Mutating a minibinder against a Caulobacter DUF6883 protein

The target is a DUF6883 domain-containing protein from Caulobacter.

Target sequence: MKLPGGESVQIDPRKLVDYALSPTHPVGKHKARLFASRLGLTQADAPALEAALRIAAASQDATLIKSDAWGQRWQIDFMFQFGALSAMITSGWIVPADGSAVRLTSVFIARDPG

Starting binder sequence: DEELEILEYLLKQLDKKLEKMDDEELIDFISATQGFWFEIDFYFDYAFADGTDPWGEPFDIAELIQELQEFLNEL

A model of the two together, with the target as the first chain:
Amino acid sequence: MKLPGGESVQIDPRKLVDYALSPTHPVGKHKARLFASRLGLTQADAPALEAALRIAAASQDATLIKSDAWGQRWQIDFMFQFGALSAMITSGWIVPADGSAVRLTSVFIARDPG
Amino acid sequence: DEELEILEYLLKQLDKKLEKMDDEELIDFISATQGFWFEIDFYFDYAFADGTDPWGEPFDIAELIQELQEFLNEL
């Protein structure tokens, strides 16, 4: 099953630079630590992560995890290779109830299932 | 305001738990608790210092506080 509207998603670069890849954000720093240690990926590399997220949203299987007044929340897991390193990325997306574009809500490193 | 002070306290408690973990422990923990991370990321989407929500939807800090408190109580 594919993410509905996944071919034209919105990714706010602040979600990457100021949150998931931020070593100073009070919650995001825990994610950023893993991006750095597992992939060598830091804030300067946000465009590479964004590009991978756009490709995953358009092409990978997605799982509907929740529907509520905000809309539908979907999960996409994909293996991301950055240089010589790779890691499993878990991403969350919302298909908004108001019909606006699908957007990224979550991104973090998860355990490689092996 | 009082909710922001409560949120800051709870985030500091989360910090204390996670900073003790090495990278392998942390990735296992995040992988085992993905539901929480999806929820905190969703609520925290609106809690950046500038308060800007790309959609203009209001931040629901009370639900974030409840989610974070319930999570910490189960650790």

Every structure and every effect on binding described here comes from computation, not from experiment.

The first variant is Glu24Leu + Gln34Phe + Phe38Asn, all in the binder's second helix. Glu24 forms salt bridges with target Arg38 and Arg111, Gln34 hydrogen-bonds to target Gln75, and Phe38 lies across the target's strands, from Ile65 to Phe108. The variant is predicted to destabilize the complex. Phe34 finds target Ile65, but Leu24 and Asn38 only graze the surface, so lost charge pairing and lost burial may both contribute.

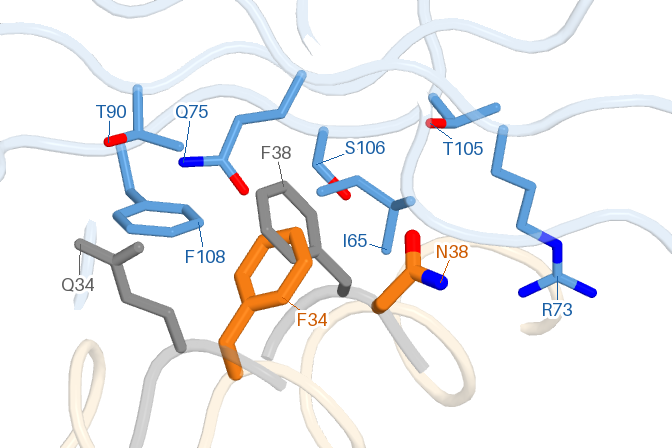
Phe38Asn and Gln34Phe near target Ile65, Gln75 and Phe108, with old side chains gray, new ones orange and target residues blue. In every panel, a dashed line is a polar contact in that particular model; the description keeps to bonds found in a majority of the models.

In Leu18Tyr + Leu26Ala + Trp55Ala, the original residues touch target His30, Arg33 and Leu34, and Ile94 and Arg103, respectively. The combination is predicted to destabilize the complex. Tyr18 keeps His30, but Ala26 retains only Leu34 and Ala55, in a loop, has no lasting partner. Reduced hydrophobic contact is a plausible cause.

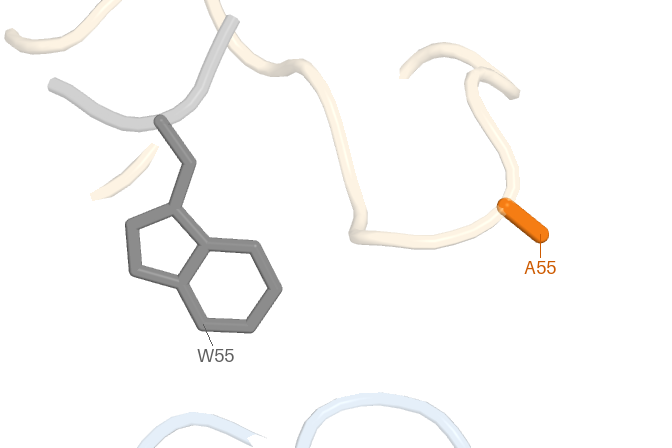
Trp55Ala, with the old binder laid onto the new pose and no target residue close enough to draw.

Next is Glu39Leu + Phe42Ser + Thr52Phe. Glu39 pairs with target Lys66 and Arg73, Phe42 rests against Arg73 and Thr105, and Thr52 brushes Arg14. Predicted stability is essentially unchanged, and the starting design remains the current lead. Leu39 and Phe52 make no persistent contact, while Ser42 hydrogen-bonds to Arg73. Glu39's salt bridges appear dispensable, at least in this combination.

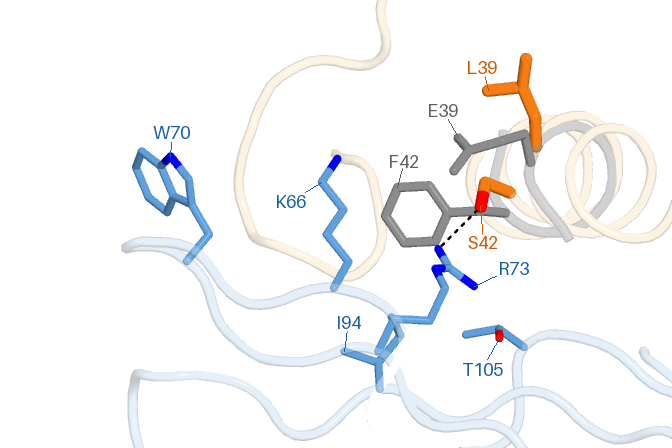
Phe42Ser and Glu39Leu near target Lys66, Arg73 and Thr105.

Leu18Met + Glu24Gln + Phe38His alters the contacts with target His30, the Arg38 and Arg111 pair, and the strands. The model predicts that it destabilizes the complex. Met18 preserves its contact, but neutral Gln24 keeps only a hydrogen bond to Arg38. His38 bonds to Gln75 yet leaves Thr90, Gly92 and Ser106, suggesting that a polar ring covers this patch less well.

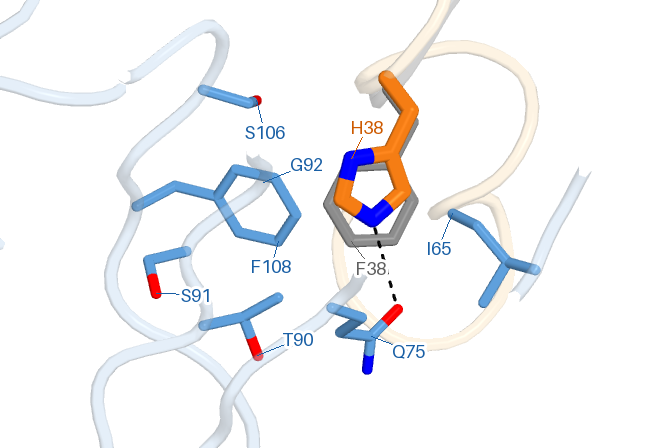
Phe38His beside target Gln75, Thr90 and Phe108.

Asp15Arg + Glu19Val + Phe38Ala replaces two first-helix acids that pair with target Lys29, along with the ring on the strands. It is predicted to destabilize the complex severely. Arg15 puts positive charge beside Lys29, Val19 disengages, and Ala38 scarcely reaches Ser106. Repulsion and an uncovered patch probably add up.

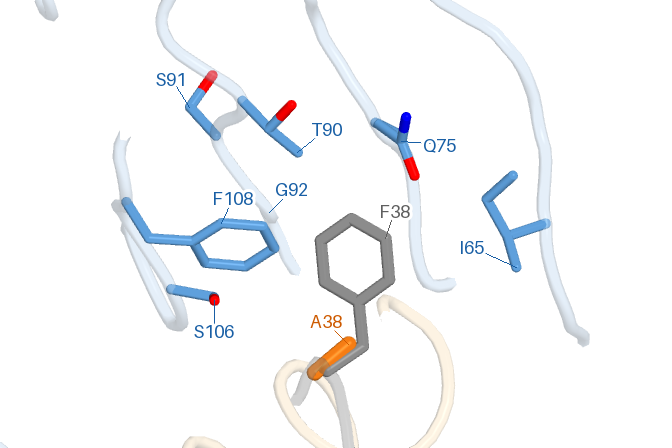
Phe38Ala beside target Thr90, Ser106 and Phe108.

In Asp15Ser + Pro54Glu + Glu57Lys, only Asp15 has steady target partners, Lys29 and His30. This variant is predicted to stabilize the complex and becomes the current lead. Ser15 hydrogen-bonds to both, so a small polar group seems sufficient there. Neither new loop residue holds a contact, and the source of the gain is unclear.

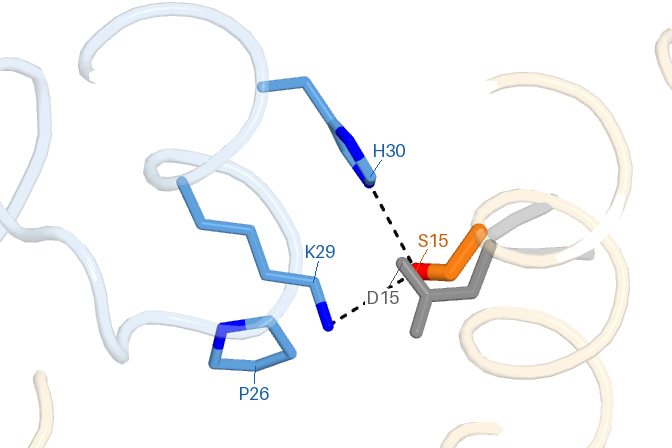
Asp15Ser near target Pro26, Lys29 and His30.

On this background comes Ile40Met + Phe44Tyr + Asp45Glu. Ile40 touches target Val27, Phe44 meets Tyr19, His25 and Val27, and Asp45 pairs with Arg103 in this model. The result is predicted to destabilize the complex. Tyr44 and Glu45 keep those partners, while Met40 sits only loosely against the target and binder Leu11 leaves target Pro26. These modest shifts offer no firm explanation.

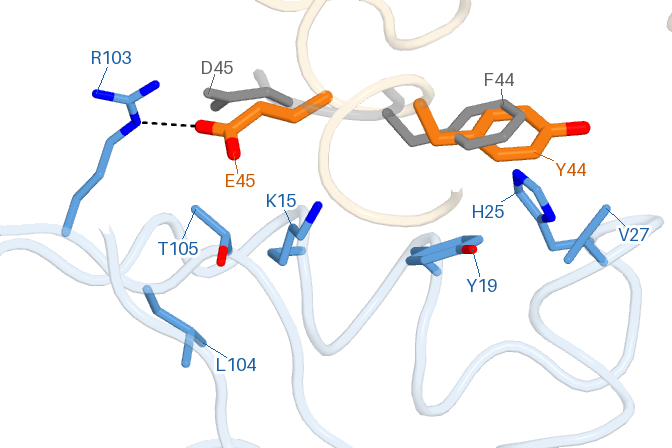
Phe44Tyr and Asp45Glu near target Tyr19, His25 and Arg103.

Glu19Asp + Glu39Gln + Phe44Glu changes the partners of target Lys29, of Lys66 and Arg73, and of the patch around Tyr19. It is expected to destabilize the complex. Asp19 keeps its salt bridge, Gln39 disengages, and Glu44 bonds to His25 but loses Val27. Because losing Glu39 was tolerated earlier, a charge against Tyr19 is the likelier problem.

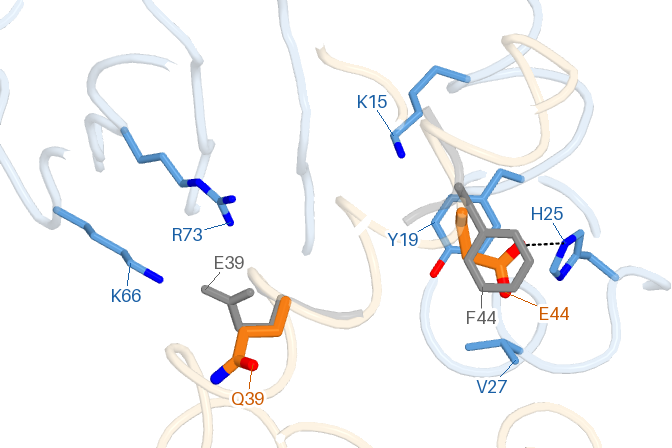
Phe44Glu and Glu39Gln near target Tyr19, His25, Lys66 and Arg73.

With Ser15Tyr + Phe38Thr + Ala47Glu, the starting contacts are Ser15's hydrogen bonds to target Lys29 and His30, Phe38's spread across the strands, and Ala47's touch on Arg103. The variant is predicted to destabilize the complex markedly. Tyr15 leans on Pro26 and His30 without those bonds, Thr38 reaches only Phe108, and Glu47 finds no partner. Threonine is probably too small to replace the ring.

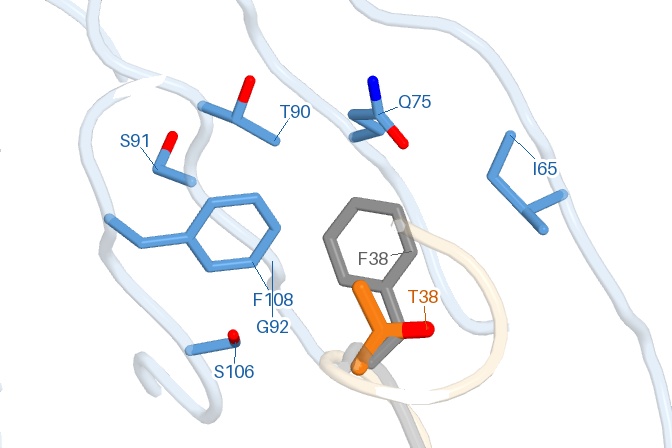
Phe38Thr beside target Gln75, Thr90 and Phe108.

Leu26Val + Phe44Ile + Phe48Met changes second-helix residues that touch target Arg33 and Leu34, the Tyr19 patch, and Trp70, respectively. Predicted to stabilize the complex, it takes over as the current lead. Val26 keeps Leu34, Ile44 settles against Lys15 and Tyr19, and Met48 lies along Arg14, Lys15 and Asp18. Aliphatic side chains may fit this target helix better than rings, although no mutation is tested alone.

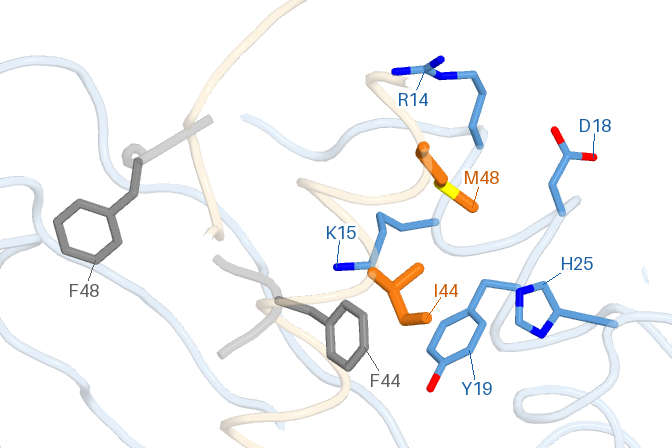
Phe48Met and Phe44Ile near target Arg14, Lys15, Asp18 and Tyr19, with the old binder laid onto the new pose.

Gln34Lys + Asp45Ser + Asp53Glu follows. Gln34 bonds to target Gln75, Asp45 now pairs with target Lys15, and Asp53 has no regular partner. Together these mutations are predicted to destabilize the complex. Lys34 bonds to Thr90 instead, Ser45 trades the salt bridge for hydrogen bonds, and Glu53 stays free. Extra positive charge probably suits this basic surface poorly.

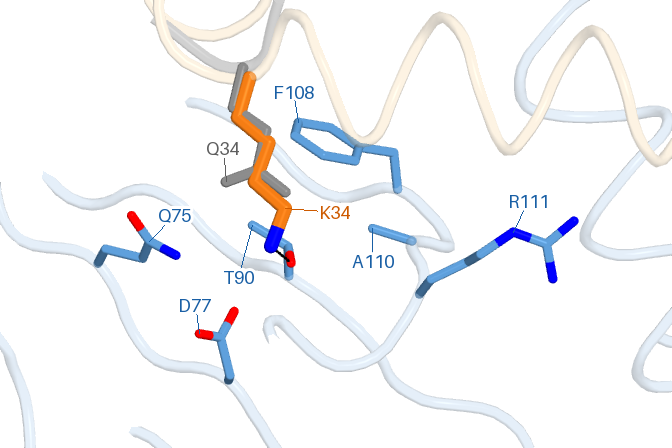
Gln34Lys near target Gln75, Thr90 and Phe108.

In Leu18Phe + Glu19Val + Glu39Lys, Leu18 contacts target His30 and Arg33, Glu19 pairs with Lys29, and Glu39 with Lys66 and Arg73. The prediction is that it greatly destabilizes the complex. Phe18 retains its contacts, but Val19 and Lys39 hold none. Losing the Lys29 pairing while reversing a charge near two basic residues could explain this.

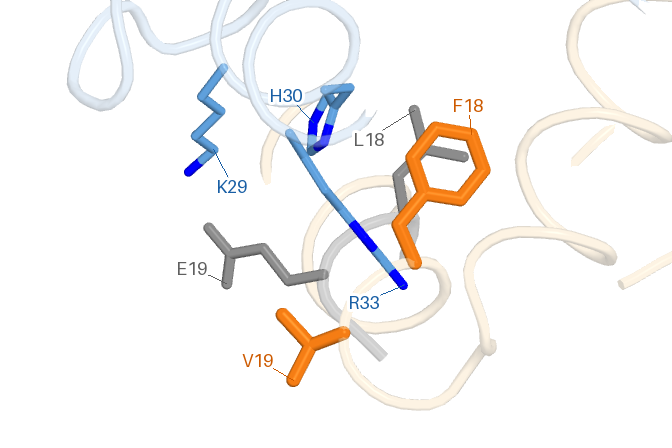
Leu18Phe and Glu19Val near target Lys29, His30 and Arg33.

Leu18Ala + Phe38Met + Lys57Arg revisits the His30 and strand contacts and changes Lys57, now linked to target Trp70 by a backbone hydrogen bond. It is predicted to destabilize the complex sharply. Ala18 still touches His30, Arg57 only skims Trp70, and Met38 keeps just Phe108. Hydrophobicity without a flat ring seems insufficient at position 38.

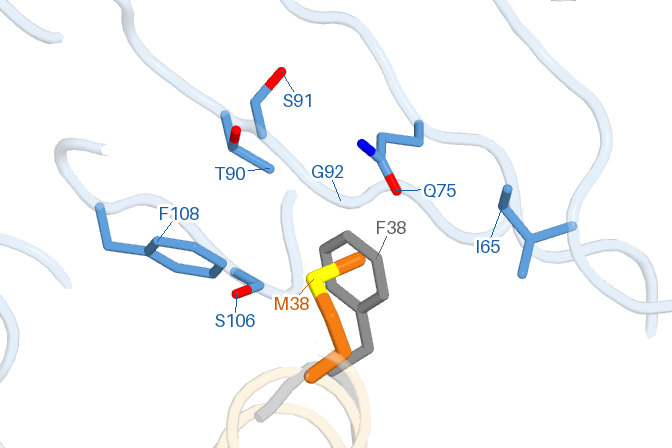
Phe38Met beside target Gln75, Thr90 and Phe108.

Next comes Ile27Leu + Ile30Leu + Pro58Leu. Ile27 sits against target Leu34 and Arg111, Ile30 against Phe108, and Pro58 has no stable contact. This variant is predicted to destabilize the complex substantially. Leu27 gains neighbors and Leu58 reaches Trp70, but Leu30 fits loosely and binder Trp55 leaves target Ile94 and Arg103. Altered branching or a rearranged loop may be responsible.

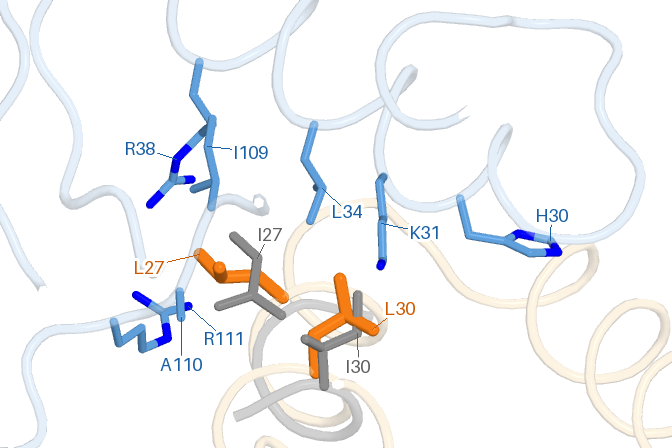
Ile27Leu and Ile30Leu near target Leu34, Ile109 and Arg111.

Met21Ala + Gln34Lys + Asp45Ser again changes the partners of target Gln75 and Lys15, and also a loop residue with a backbone bond to Arg33. It is predicted to destabilize the complex strongly. Ala21 keeps that bond, while Lys34 and Ser45 again bond to Thr90 and Lys15. The drop exceeds that of the Asp53Glu combination, hinting that Met21 supports the binder's fold, though the contacts do not show this.

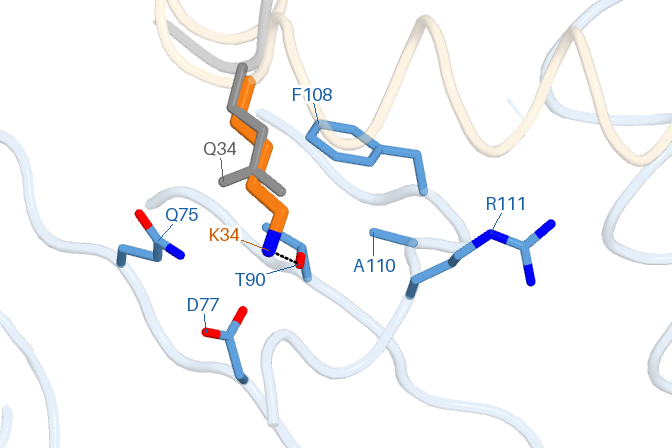
Gln34Lys beside target Gln75, Thr90 and Phe108.

Met21Trp + Asp28Glu + Asp45Leu changes the same loop residue and two acids that pair with target Arg111 and Lys15. The model predicts that it destabilizes the complex by a wide margin. Trp21 and Glu28 keep their bonds, but Leu45 cannot form a salt bridge, and binder Glu24 loses Arg111. Weaker charge pairing is a likely contributor.

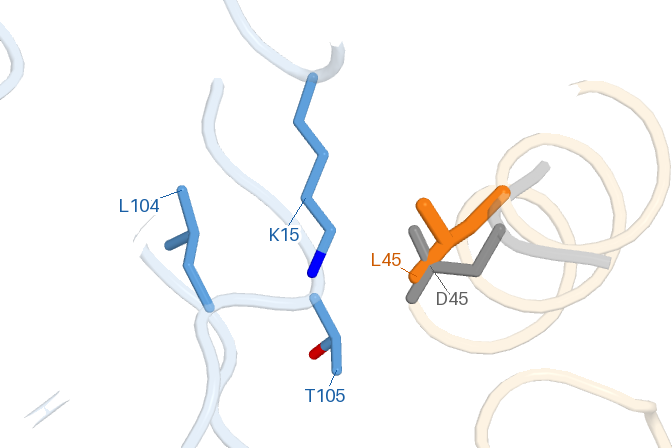
Asp45Leu near target Lys15, Leu104 and Thr105.

Glu19Val + Phe38Leu + Met48Tyr alters the contacts with target Lys29, the strands, and the Arg14 to Asp18 stretch. It is predicted to destabilize the complex. Val19 hardly reaches Lys29, Leu38 keeps only Gln75 and Phe108, and Tyr48 disengages, so all three losses could contribute.

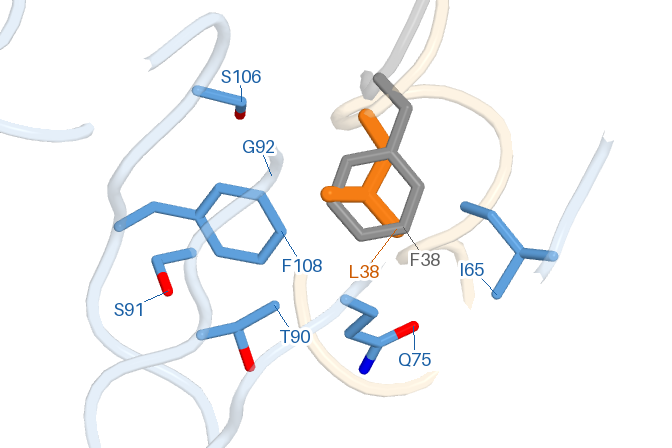
Phe38Leu beside target Gln75, Thr90 and Phe108.

The best design overall carries Asp15Ser + Leu26Val + Phe44Ile + Phe48Met + Pro54Glu + Glu57Lys, and its confidently modelled complex is predicted to be far more stable than the starting one.

Final binder sequence: DEELEILEYLLKQLSKKLEKMDDEEVIDFISATQGFWFEIDFYIDYAMADGTDEWGKPFDIAELIQELQEFLNEL

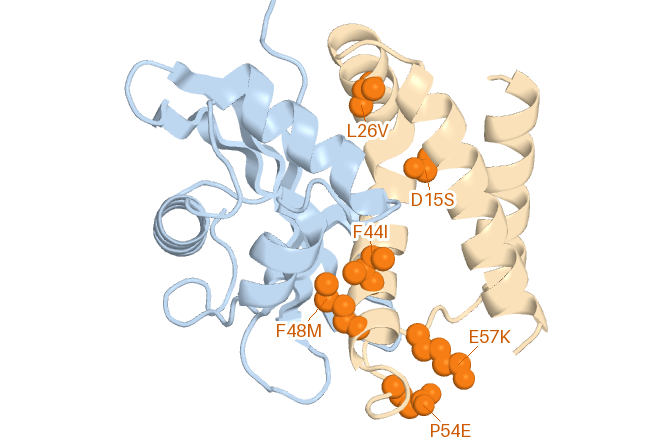
The final complex, with the target pale blue, the binder pale orange and side chains that differ from the start as orange spheres.

Because mutations came in groups, the lessons for single positions are inferences. The predictions favor phenylalanine at binder position 38, covering target Gln75, Thr90, Gly92, Ser106 and Phe108, with Ile27, Ile30 and Gln34 nearby. They favor aliphatic residues at 44 and 48 against the target helix bearing Lys15 and Tyr19, along with Met21 and Trp55 in the loops and a small polar residue at 15.

This basic surface also appears to want acids at binder positions 19, 24 and 45, facing target Lys29, Arg38 and Arg111, and Lys15, respectively. Binder Asp23, Asp28 and Asp41 add further salt bridges, though their charges were never removed. Positions 39 and 42 look more tolerant. The predictions argue against replacing Phe38, placing a charge at 44, or adding positive charge at 15, 34 or 39.